# Lecture Notes: A Nanobody on the Helical Face of a DUSAM Domain

The surface covered by this binder is built almost entirely from helices. The target is a DUSAM domain-containing protein from the bacterial family Archangiaceae. One of its helices presents R66, Q69, F72, L73, H74, M76 and Y77, a strip that mixes one positive charge with polar, greasy and aromatic side chains. Q5 and A8 lie on one flank, and Y107 and M110 on the other.

Target sequence: MDDRQQLAALALRVQQGYALELADDLRALLRRTAPTAALSEAETEEALKNPEGAEALMGMILSRFREAQSRFLHSMYRMTSLRDAGDLEGARQQMRDVLAVELVPQYRRMAEEQLRGLDGPAPES

The binder is a nanobody, a single antibody domain with three variable loops (CDR1, CDR2 and CDR3) on a conserved framework. Its residues are numbered sequentially along the chain.

Starting nanobody sequence: QVQLQESGGGLVQPGGSLRLSCAASGSTGDILLMGWYRQPPGKQREWVATIFADGRISYADSVKGRFAISRDNAKNTVYLQMNDLKPEDTAVYYCNALGDFKMSWGQGTQVTVSS

Modelled complex:
């Protein structure tokens, strides 16, 4: 189970009423996941000074992933619809629009990969 | 690769209810979110609802308060409870999932709301 899945599972347990405990394993998890959500080391360490800050940090990390996922999902659907209708430049623009605002590195890479796929034949995976 | 199978569609009167199910199989460990789209007759497919891995949920404005998405993680199954159905809810409903690099779609299930 990767770190993002672990963090999401923890958030789900907290929503179900489990108390968040700021132990060393949670601190390590947050330190590993925060930069993948484009949060700085300074922001991370400030948040880890107390349990309330750590919970807020967890929420912000997950919120950035949800926003990135939702943005990519909707843009993927618009892109494929435009491509199938023969509007390749409109399709490319959907991924460029993601790149104009997206900070989460994984979702930037995914958008770049989609753009490359529109410019020529590429293997489907 | 994730495979999705919808069920639960049918014919219902206005004001009625239906519950759709979507079972995921295959490489389900990589799923980031699951959700529902619908395609009304003669219209483009439109987003309905999304459930994220952390349990957060988002709905299209047109279905808020009437539809409820939920998930059974043990079964890798997502549900769409549709209440107070209206003729404009008539559509083929598609389950979808987003993994790291691909969207996956089910085959669709027909929902018809007609008096």
């Amino acid at each position: 189970m990767d770190d993002r899945q672990q963090l999401a599972a923890l958030a789900l347990r907290v929503q179900q009423g489990y108390a968040l405990e700021l132990a060393d394993d949670l601190r390590a998890l947050l330190r590993r996941t925060a930069p993948t959500a484009a949060l700085s080391e300074a922001e991370t360490e400030e948040a880890l000074k107390n349990p309330e800050g750590a919970e807020a940090l967890m929420g912000m990390i997950l919120s950035r992933f949800r926003e990135a996922q939702s943005r990519f999902l909707h843009s993927m659907y618009r892109m494929t619809s435009l491509r199938d209708a023969g509007d390749l430049e409109g399709a490319r623009q959907q991924m460029r629009d993601v790149l104009a605002v997206e900070l989460v590195p994984q979702y930037r890479r995914m958008a770049e990969e989609q753009l490359r796929g529109l410019d020529g034949p590429a293997p489907e995976s | 690769q994730v495979q999705l199978q919808e069920s639960g569609g049918g014919l219902v009167q206005p004001g009625g209810s239906l519950r759709l199910s979507c079972a995921a199989s295959g490489s389900t460990g990589d799923i980031l979110l699951m959700g529902w789209y619908r395609q009304p007759p003669g219209k483009q497919r439109e987003w309905v609802a999304t459930i994220f891995a952390d349990g957060r949920i988002s709905y299209a404005d047109s279905v808020k308060g009437r539809f409820a998405i939920s998930r059974d993680n043990a079964k890798n199954t997502v549900y769409l409870q549709m209440n107070d159905l209206k003729p404009e809810d008539t559509a083929v409903y598609y389950c979808n999932a987003l993994g790291d690099f691909k969207m996956s779609w089910g085959q669709g299930t027909q929902v018809t709301v007609s008096s």

In the starting model, CDR1 placed L32 against the target's Y107 and L33 against Q69 and L73, while the backbone of G29 hydrogen-bonded to Q5. CDR2 surrounded the target's R66 with F52, D54 and R56. CDR3 laid L98 on Q69 and F72, and M103 on L73 and M76. The framework residues Y37, R45, W47 and W105 covered H74 and Y77.

All structures and rankings in these notes were computed, and none was checked by experiment. Each mutant carried one mutation and was compared with the reference, meaning the best-ranked design up to that point. The starting nanobody was the first reference.

## CDR1 and CDR2 over L73 and R66

The first mutation was L33F, in CDR1. In the reference, L33 rested on the target's Q69 and L73. The mutant ranked far worse, and the starting design remained the reference. The model found no reliable placement for the mutant, so there were no new contacts to read. One plausible reason is size: phenylalanine is bulkier than leucine and may not have fitted the same space.

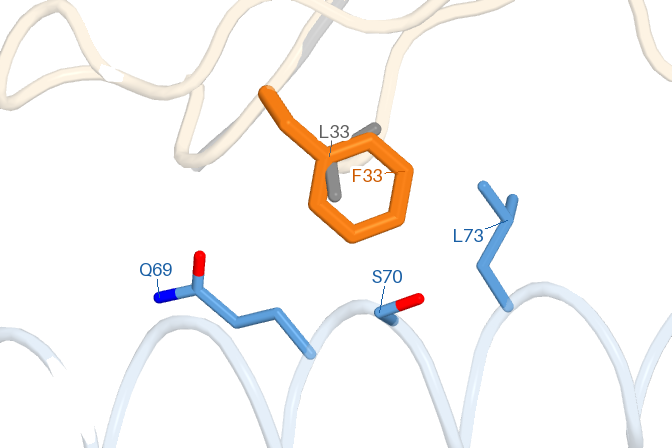
L33F, with the old side chain in gray, the new one in orange and the target's Q69, S70 and L73 in blue, laid onto the earlier design's pose. Only one of the repeated predictions is pictured each time, with dashes for its possible hydrogen bonds; the description keeps to bonds found in a majority of the models.

Next came R56H, in CDR2. R56 lay against the target's R66, placing two positive charges close together. This mutant was a better predicted binder than the starting design and became the new reference. H56 still touched R66. Histidine carries little positive charge at neutral pH, so relief of the repulsion probably helped.

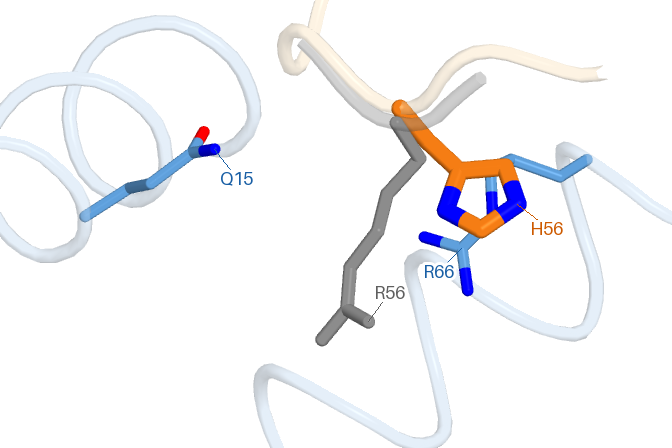
R56H in CDR2, with the target's Q15 and R66.

L33F was then made again, this time in the reference carrying H56, where L33 touched the target's Q69. It scored below the reference, which was kept. The nanobody shifted on the surface, and F33 now met F72. L32 reached M110, R45 formed a salt bridge with D84, and W47 moved from H74 to L73. In exchange, the backbone hydrogen bond from G29 to Q5 disappeared, as did R45's contact with Y77. The larger ring probably could not be seated without disturbing its neighbors.

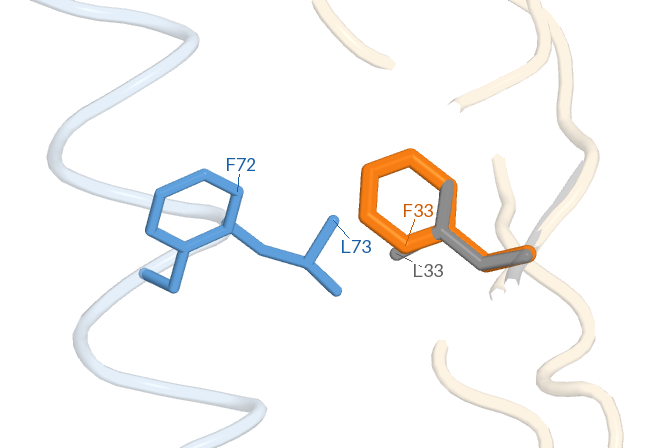
L33F in the reference carrying H56, with the target's F72 and L73 and the old binder laid onto the new pose.

## CDR3 against Q69 and F72

L98, in CDR3, lay on the target's Q69 and F72. The mutation was L98A, which cuts the side chain to a single methyl group. Its predicted effect was negative, and the reference stayed in place. A98 had no lasting contact with the target, although L32 gained one with Q5. The likely cost was the greasy surface that leucine had offered to F72.

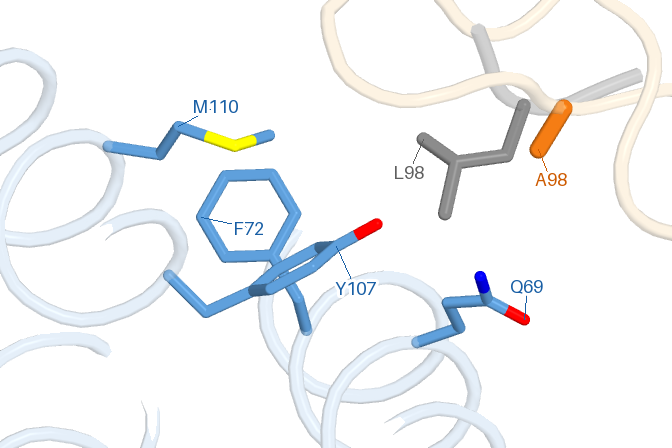
L98A in CDR3, with the target's Q69, F72, Y107 and M110.

## The CDR2 loop around R66

F52 covered the target's R66 and Q69, and F52E replaced its ring with an acid. The mutant ranked far worse, so the reference was unchanged. On paper E52 looked well occupied: it made a salt bridge with R66 and a hydrogen bond to S70, and it touched L73 and H74. The binder had taken up a different pose, however, and these contacts alone do not explain the drop. Losing the broad aromatic surface is a possible cause.

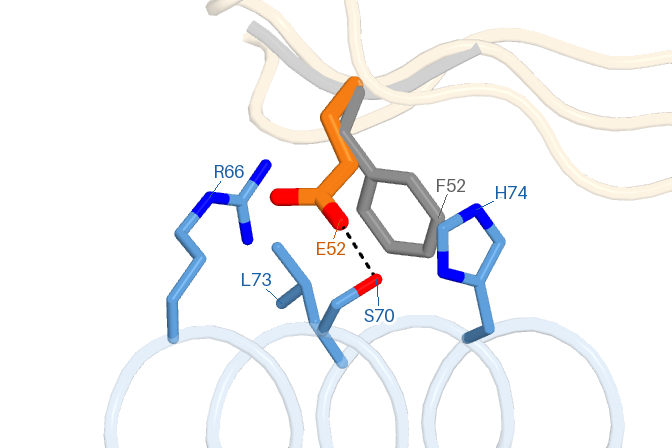
F52E in CDR2, with the target's R66, S70, L73 and H74 and the old binder laid onto the new pose.

At position 56, where H56 touched the target's R66, the mutation was H56D. An acid beside an arginine might be expected to attract it. Even so, the mutant was a far poorer predicted binder, and H56 was retained. No dependable pose emerged, so the contacts cannot account for the result. Aspartate does lack histidine's ring, and that may have mattered more than the added charge.

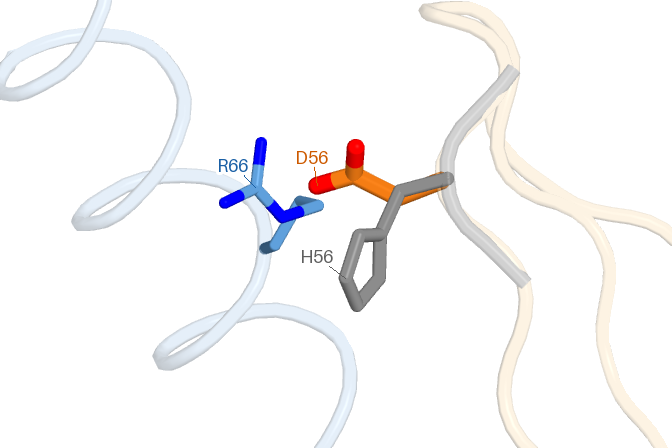
H56D in CDR2, with the target's R66, laid onto the earlier design's pose.

D54 sat against the target's A8 and formed a salt bridge with R66. D54S kept a small polar side chain but removed the charge. It scored far below the reference, which did not change. The model could not settle on a position for this mutant. The simplest inference is that R66 had lost its charged partner.

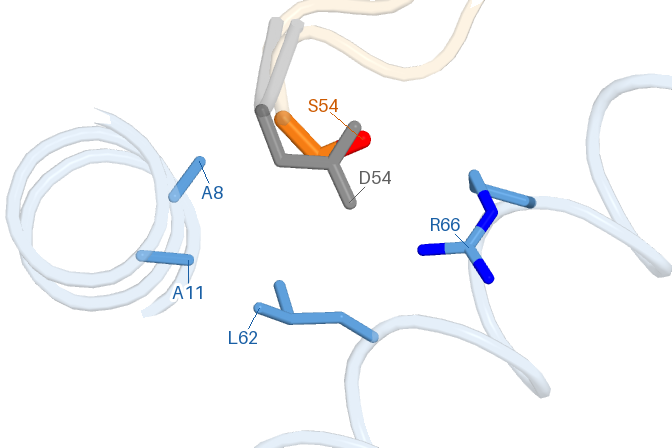
D54S in CDR2, with the target's A8, A11, L62 and R66, laid onto the earlier design's pose.

H56Q tested a neutral, polar and flexible side chain in place of the histidine that touched the target's R66. The mutant ranked far worse, and the reference held. Again there was no trustworthy pose. Glutamine brings no positive charge toward R66, so avoiding repulsion was evidently not enough at this position. As with aspartate, the missing ring is a reasonable suspect.

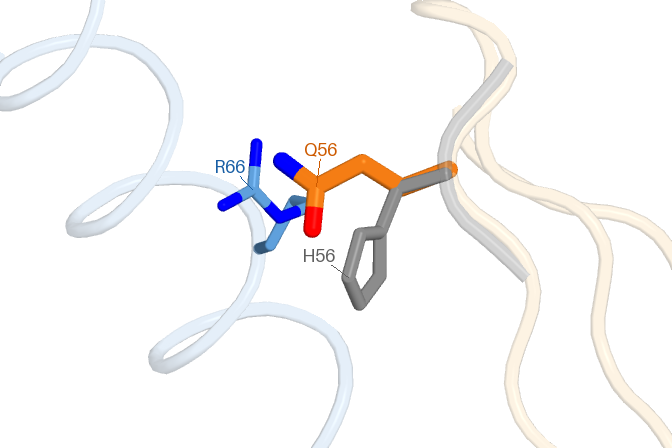
H56Q in CDR2, with the target's R66, laid onto the earlier design's pose.

D54E kept the negative charge of D54, which touched A8 and bridged to R66 on the target, but lengthened the side chain. The predicted effect was negative, though less severe than for D54S, and the reference was kept. E54 lay in a different pose, where it touched Q5 and hydrogen-bonded to Q69, and the salt bridge with R66 was gone. The extra length probably suited the original arrangement poorly.

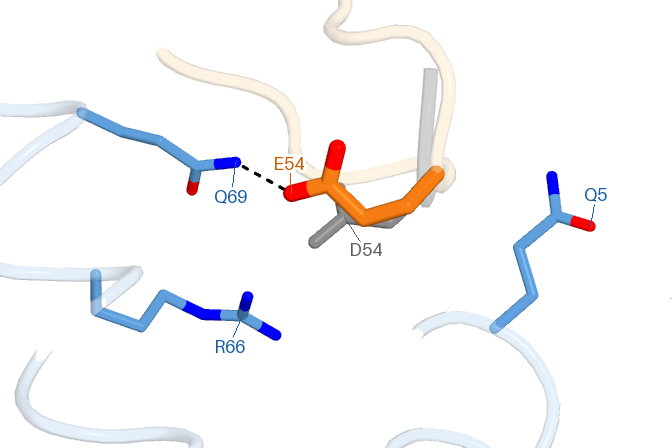
D54E in CDR2, with the target's Q5, R66 and Q69 and the old binder laid onto the new pose.

F52R put a positive charge where F52 had covered the target's R66 and Q69. The mutant was a far poorer predicted binder, and F52 stayed. No stable placement was found. Repulsion between R52 and R66 is a likely contributor, though F52E had shown that an opposite charge was no remedy either.

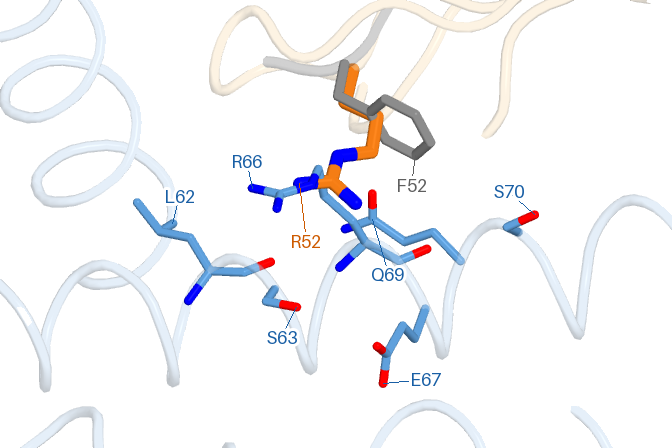
F52R in CDR2, with the target's L62, S63, R66, E67, Q69 and S70, laid onto the earlier design's pose.

The last mutation in this group was D54H, again replacing the residue that touched A8 and paired with R66. It scored far below the reference, which was not replaced. The pose shifted, leaving H54 against the target's Y77. L98 picked up Y107, but the backbone hydrogen bond from G29 to Q5 was lost. Histidine cannot supply the negative charge that D54 had offered to R66, which probably explains much of the loss.

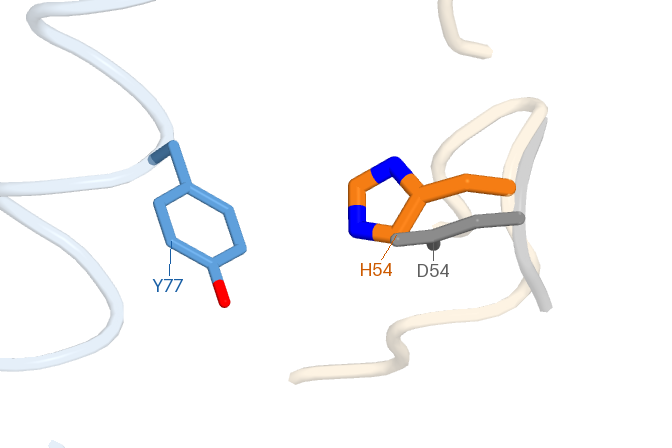
D54H in CDR2, with the target's Y77 and the old binder laid onto the new pose.

## CDR1 beside Q5

G29 made its contact through its backbone, which hydrogen-bonded to the target's Q5. G29T added a side chain there. The mutant ranked level with the reference, which was kept. T29 made the same backbone hydrogen bond, and F101 gained a contact with Q106. Because the bond came from the main chain, the new side chain probably had little influence on it.

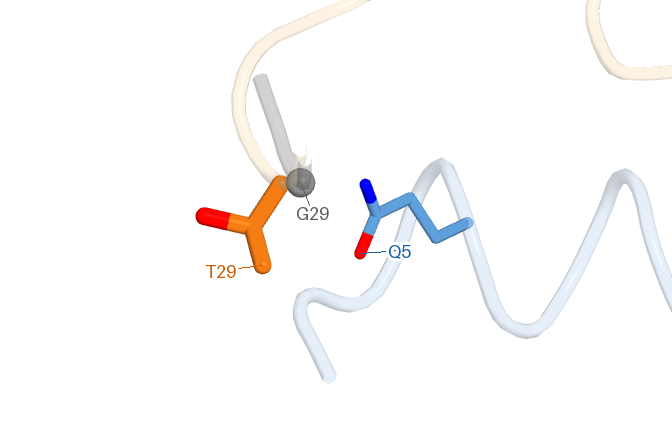
G29T in CDR1, with the target's Q5.

In the reference, L32 lay against the target's Q69. L32N exchanged this greasy side chain for a polar one of similar size. The mutant ranked better and became the new reference. N32 kept the contact with Q69 and added a hydrogen bond to Q5. A polar side chain between two glutamines is a sensible match, and that probably favored asparagine.

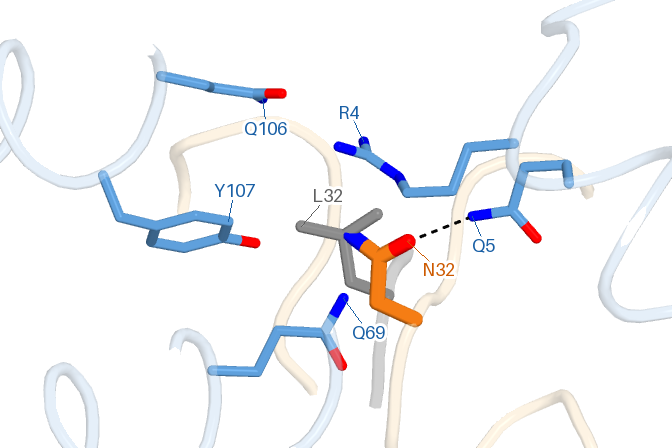
L32N in CDR1, with the target's R4, Q5, Q69, Q106 and Y107.

## CDR3 and CDR2 along the central helix

M103, in CDR3, touched the target's L73 and M76. The mutation was M103L, one nonpolar side chain for another. This mutant scored above the reference and took its place. L103 kept L73 but no longer reached M76, while the binder's Y37 gained a hydrogen bond to H74. Leucine is less flexible than methionine and may have held its place against L73 at a lower cost.

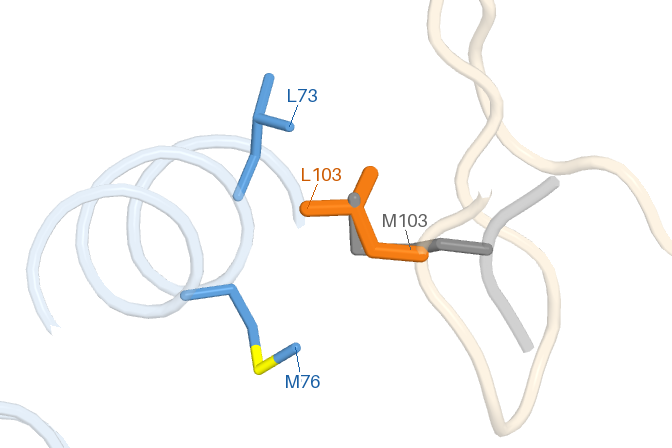
M103L in CDR3, with the target's L73 and M76.

F52 was now modelled against the target's R66 alone, and F52D put a short acid in its place. The mutant ranked far worse, leaving the reference as it was. The model gave no dependable pose. As with glutamate, a negative charge near R66 did not make up for what phenylalanine had provided, probably its large nonpolar ring.

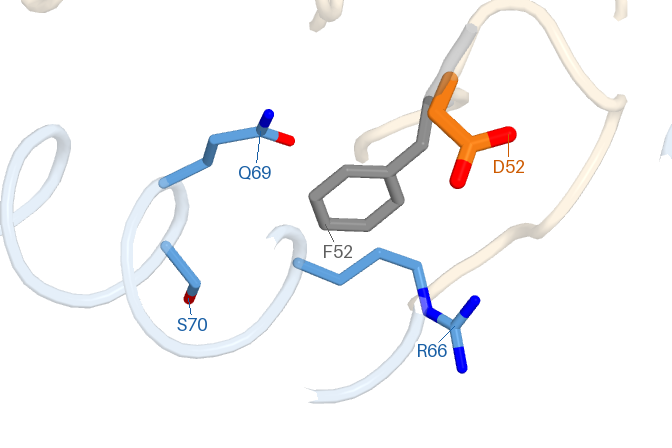
F52D in CDR2, with the target's R66, Q69 and S70, laid onto the earlier design's pose.

L98Y enlarged the CDR3 side chain that rested on the target's Q69 and F72. It was a poorer predicted binder, so L98 remained. In a different pose, Y98 touched F72 and M110, and its side chain hydrogen-bonded to the backbone of M110. The new bond did not bring a better ranking. Tyrosine was probably too large for the original arrangement.

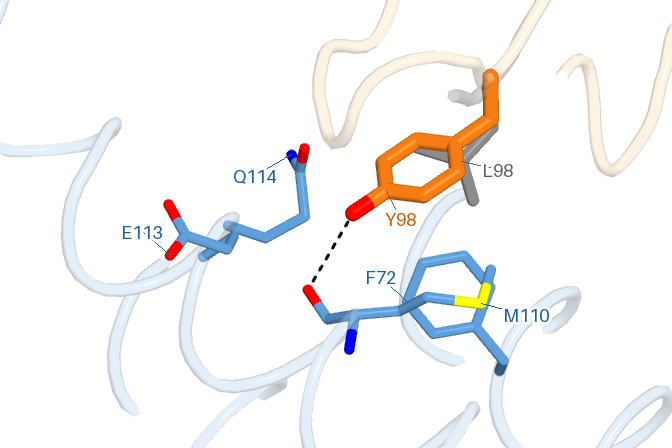
L98Y in CDR3, with the target's F72, M110, E113 and Q114 and the old binder laid onto the new pose.

F101 made only a faint contact with the target's M110, and F101S removed its aromatic ring. The predicted effect was neutral, and the reference was retained. S101 had the same faint contact. A side chain so lightly engaged probably had little to lose.

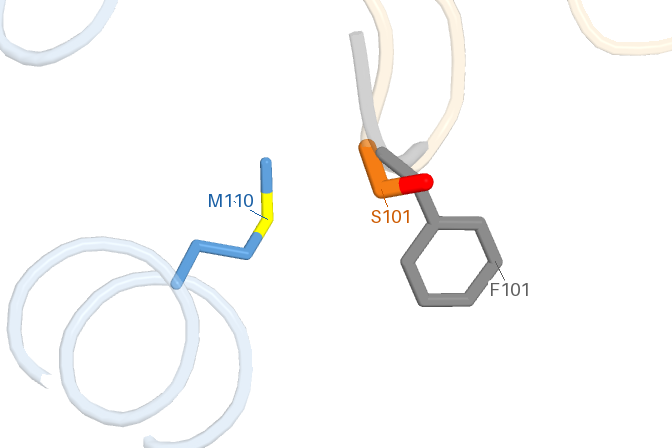
F101S in CDR3, with the target's M110.

K102 had no lasting contact with the target, and K102R preserved its positive charge. The two designs ranked about equal, so the reference stood. R102 made no lasting contact either, although the backbone of I31 gained a hydrogen bond to Q5 and D54 touched R66. A similar side chain facing away from the target would be expected to change little.

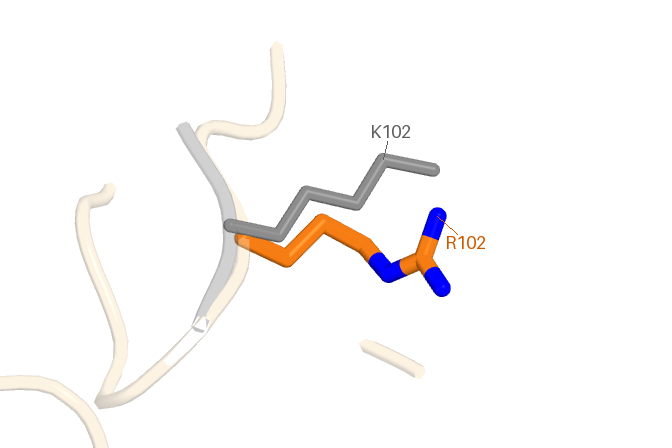
K102R in CDR3, with no target residue close enough to be drawn.

## The final complex

The overall best design combined R56H, L32N and M103L, and it ranked far better than the starting nanobody.

Final nanobody sequence: QVQLQESGGGLVQPGGSLRLSCAASGSTGDINLMGWYRQPPGKQREWVATIFADGHISYADSVKGRFAISRDNAKNTVYLQMNDLKPEDTAVYYCNALGDFKLSWGQGTQVTVSS

Its interface was modelled with confidence. D54 still bridged to the target's R66, with F52 and H56 against the same residue. N32 touched Q69, but its hydrogen bond to Q5 was no longer listed, so that bond should be treated cautiously. The binder's D100 paired with R4 while lying close to the like-charged D2.

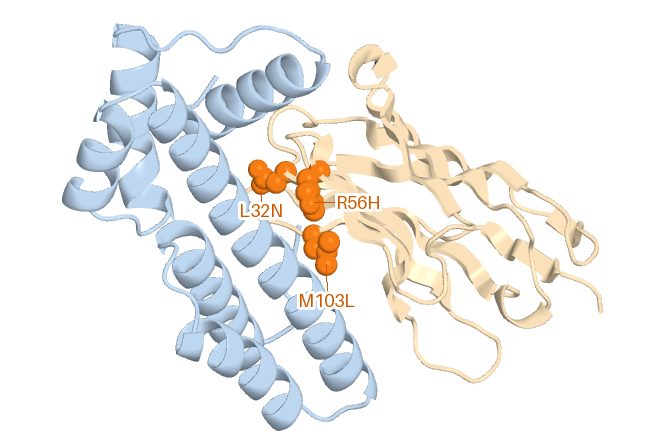
The whole final complex, with the target in pale blue, the binder in pale orange and the side chains that differ from the start as orange spheres.

## What this target wants from a binder

The predictions favored a CDR2 built around the target's R66. Position 54 needed a negative charge on a short side chain: serine, histidine and the longer glutamate all ranked worse than aspartate. Position 52 needed phenylalanine's aromatic surface, and neither acids nor arginine replaced it. Position 56 favored histidine over arginine, aspartate and glutamine, so neither removing the positive charge nor adding a negative one was enough.

Along the central helix, the predictions favored medium-sized greasy side chains. Leucine outranked phenylalanine at position 33, and both alanine and tyrosine at position 98. At position 103, leucine did better than methionine. Near Q5 and Q69, asparagine at position 32 was preferred to leucine.

Positions 29, 101 and 102 tolerated the single change tried at each, which makes them candidates for adjusting other properties. The framework residues Y37, R45, W47 and W105 were never mutated, so their contacts with H74 and Y77 suggest importance without proving it.

The changes to avoid were extra positive charge facing R66, loss of the acid at position 54, and oversized rings at positions 33 and 98. New contacts also deserved caution: several mutants gained hydrogen bonds or salt bridges in altered poses and still ranked worse.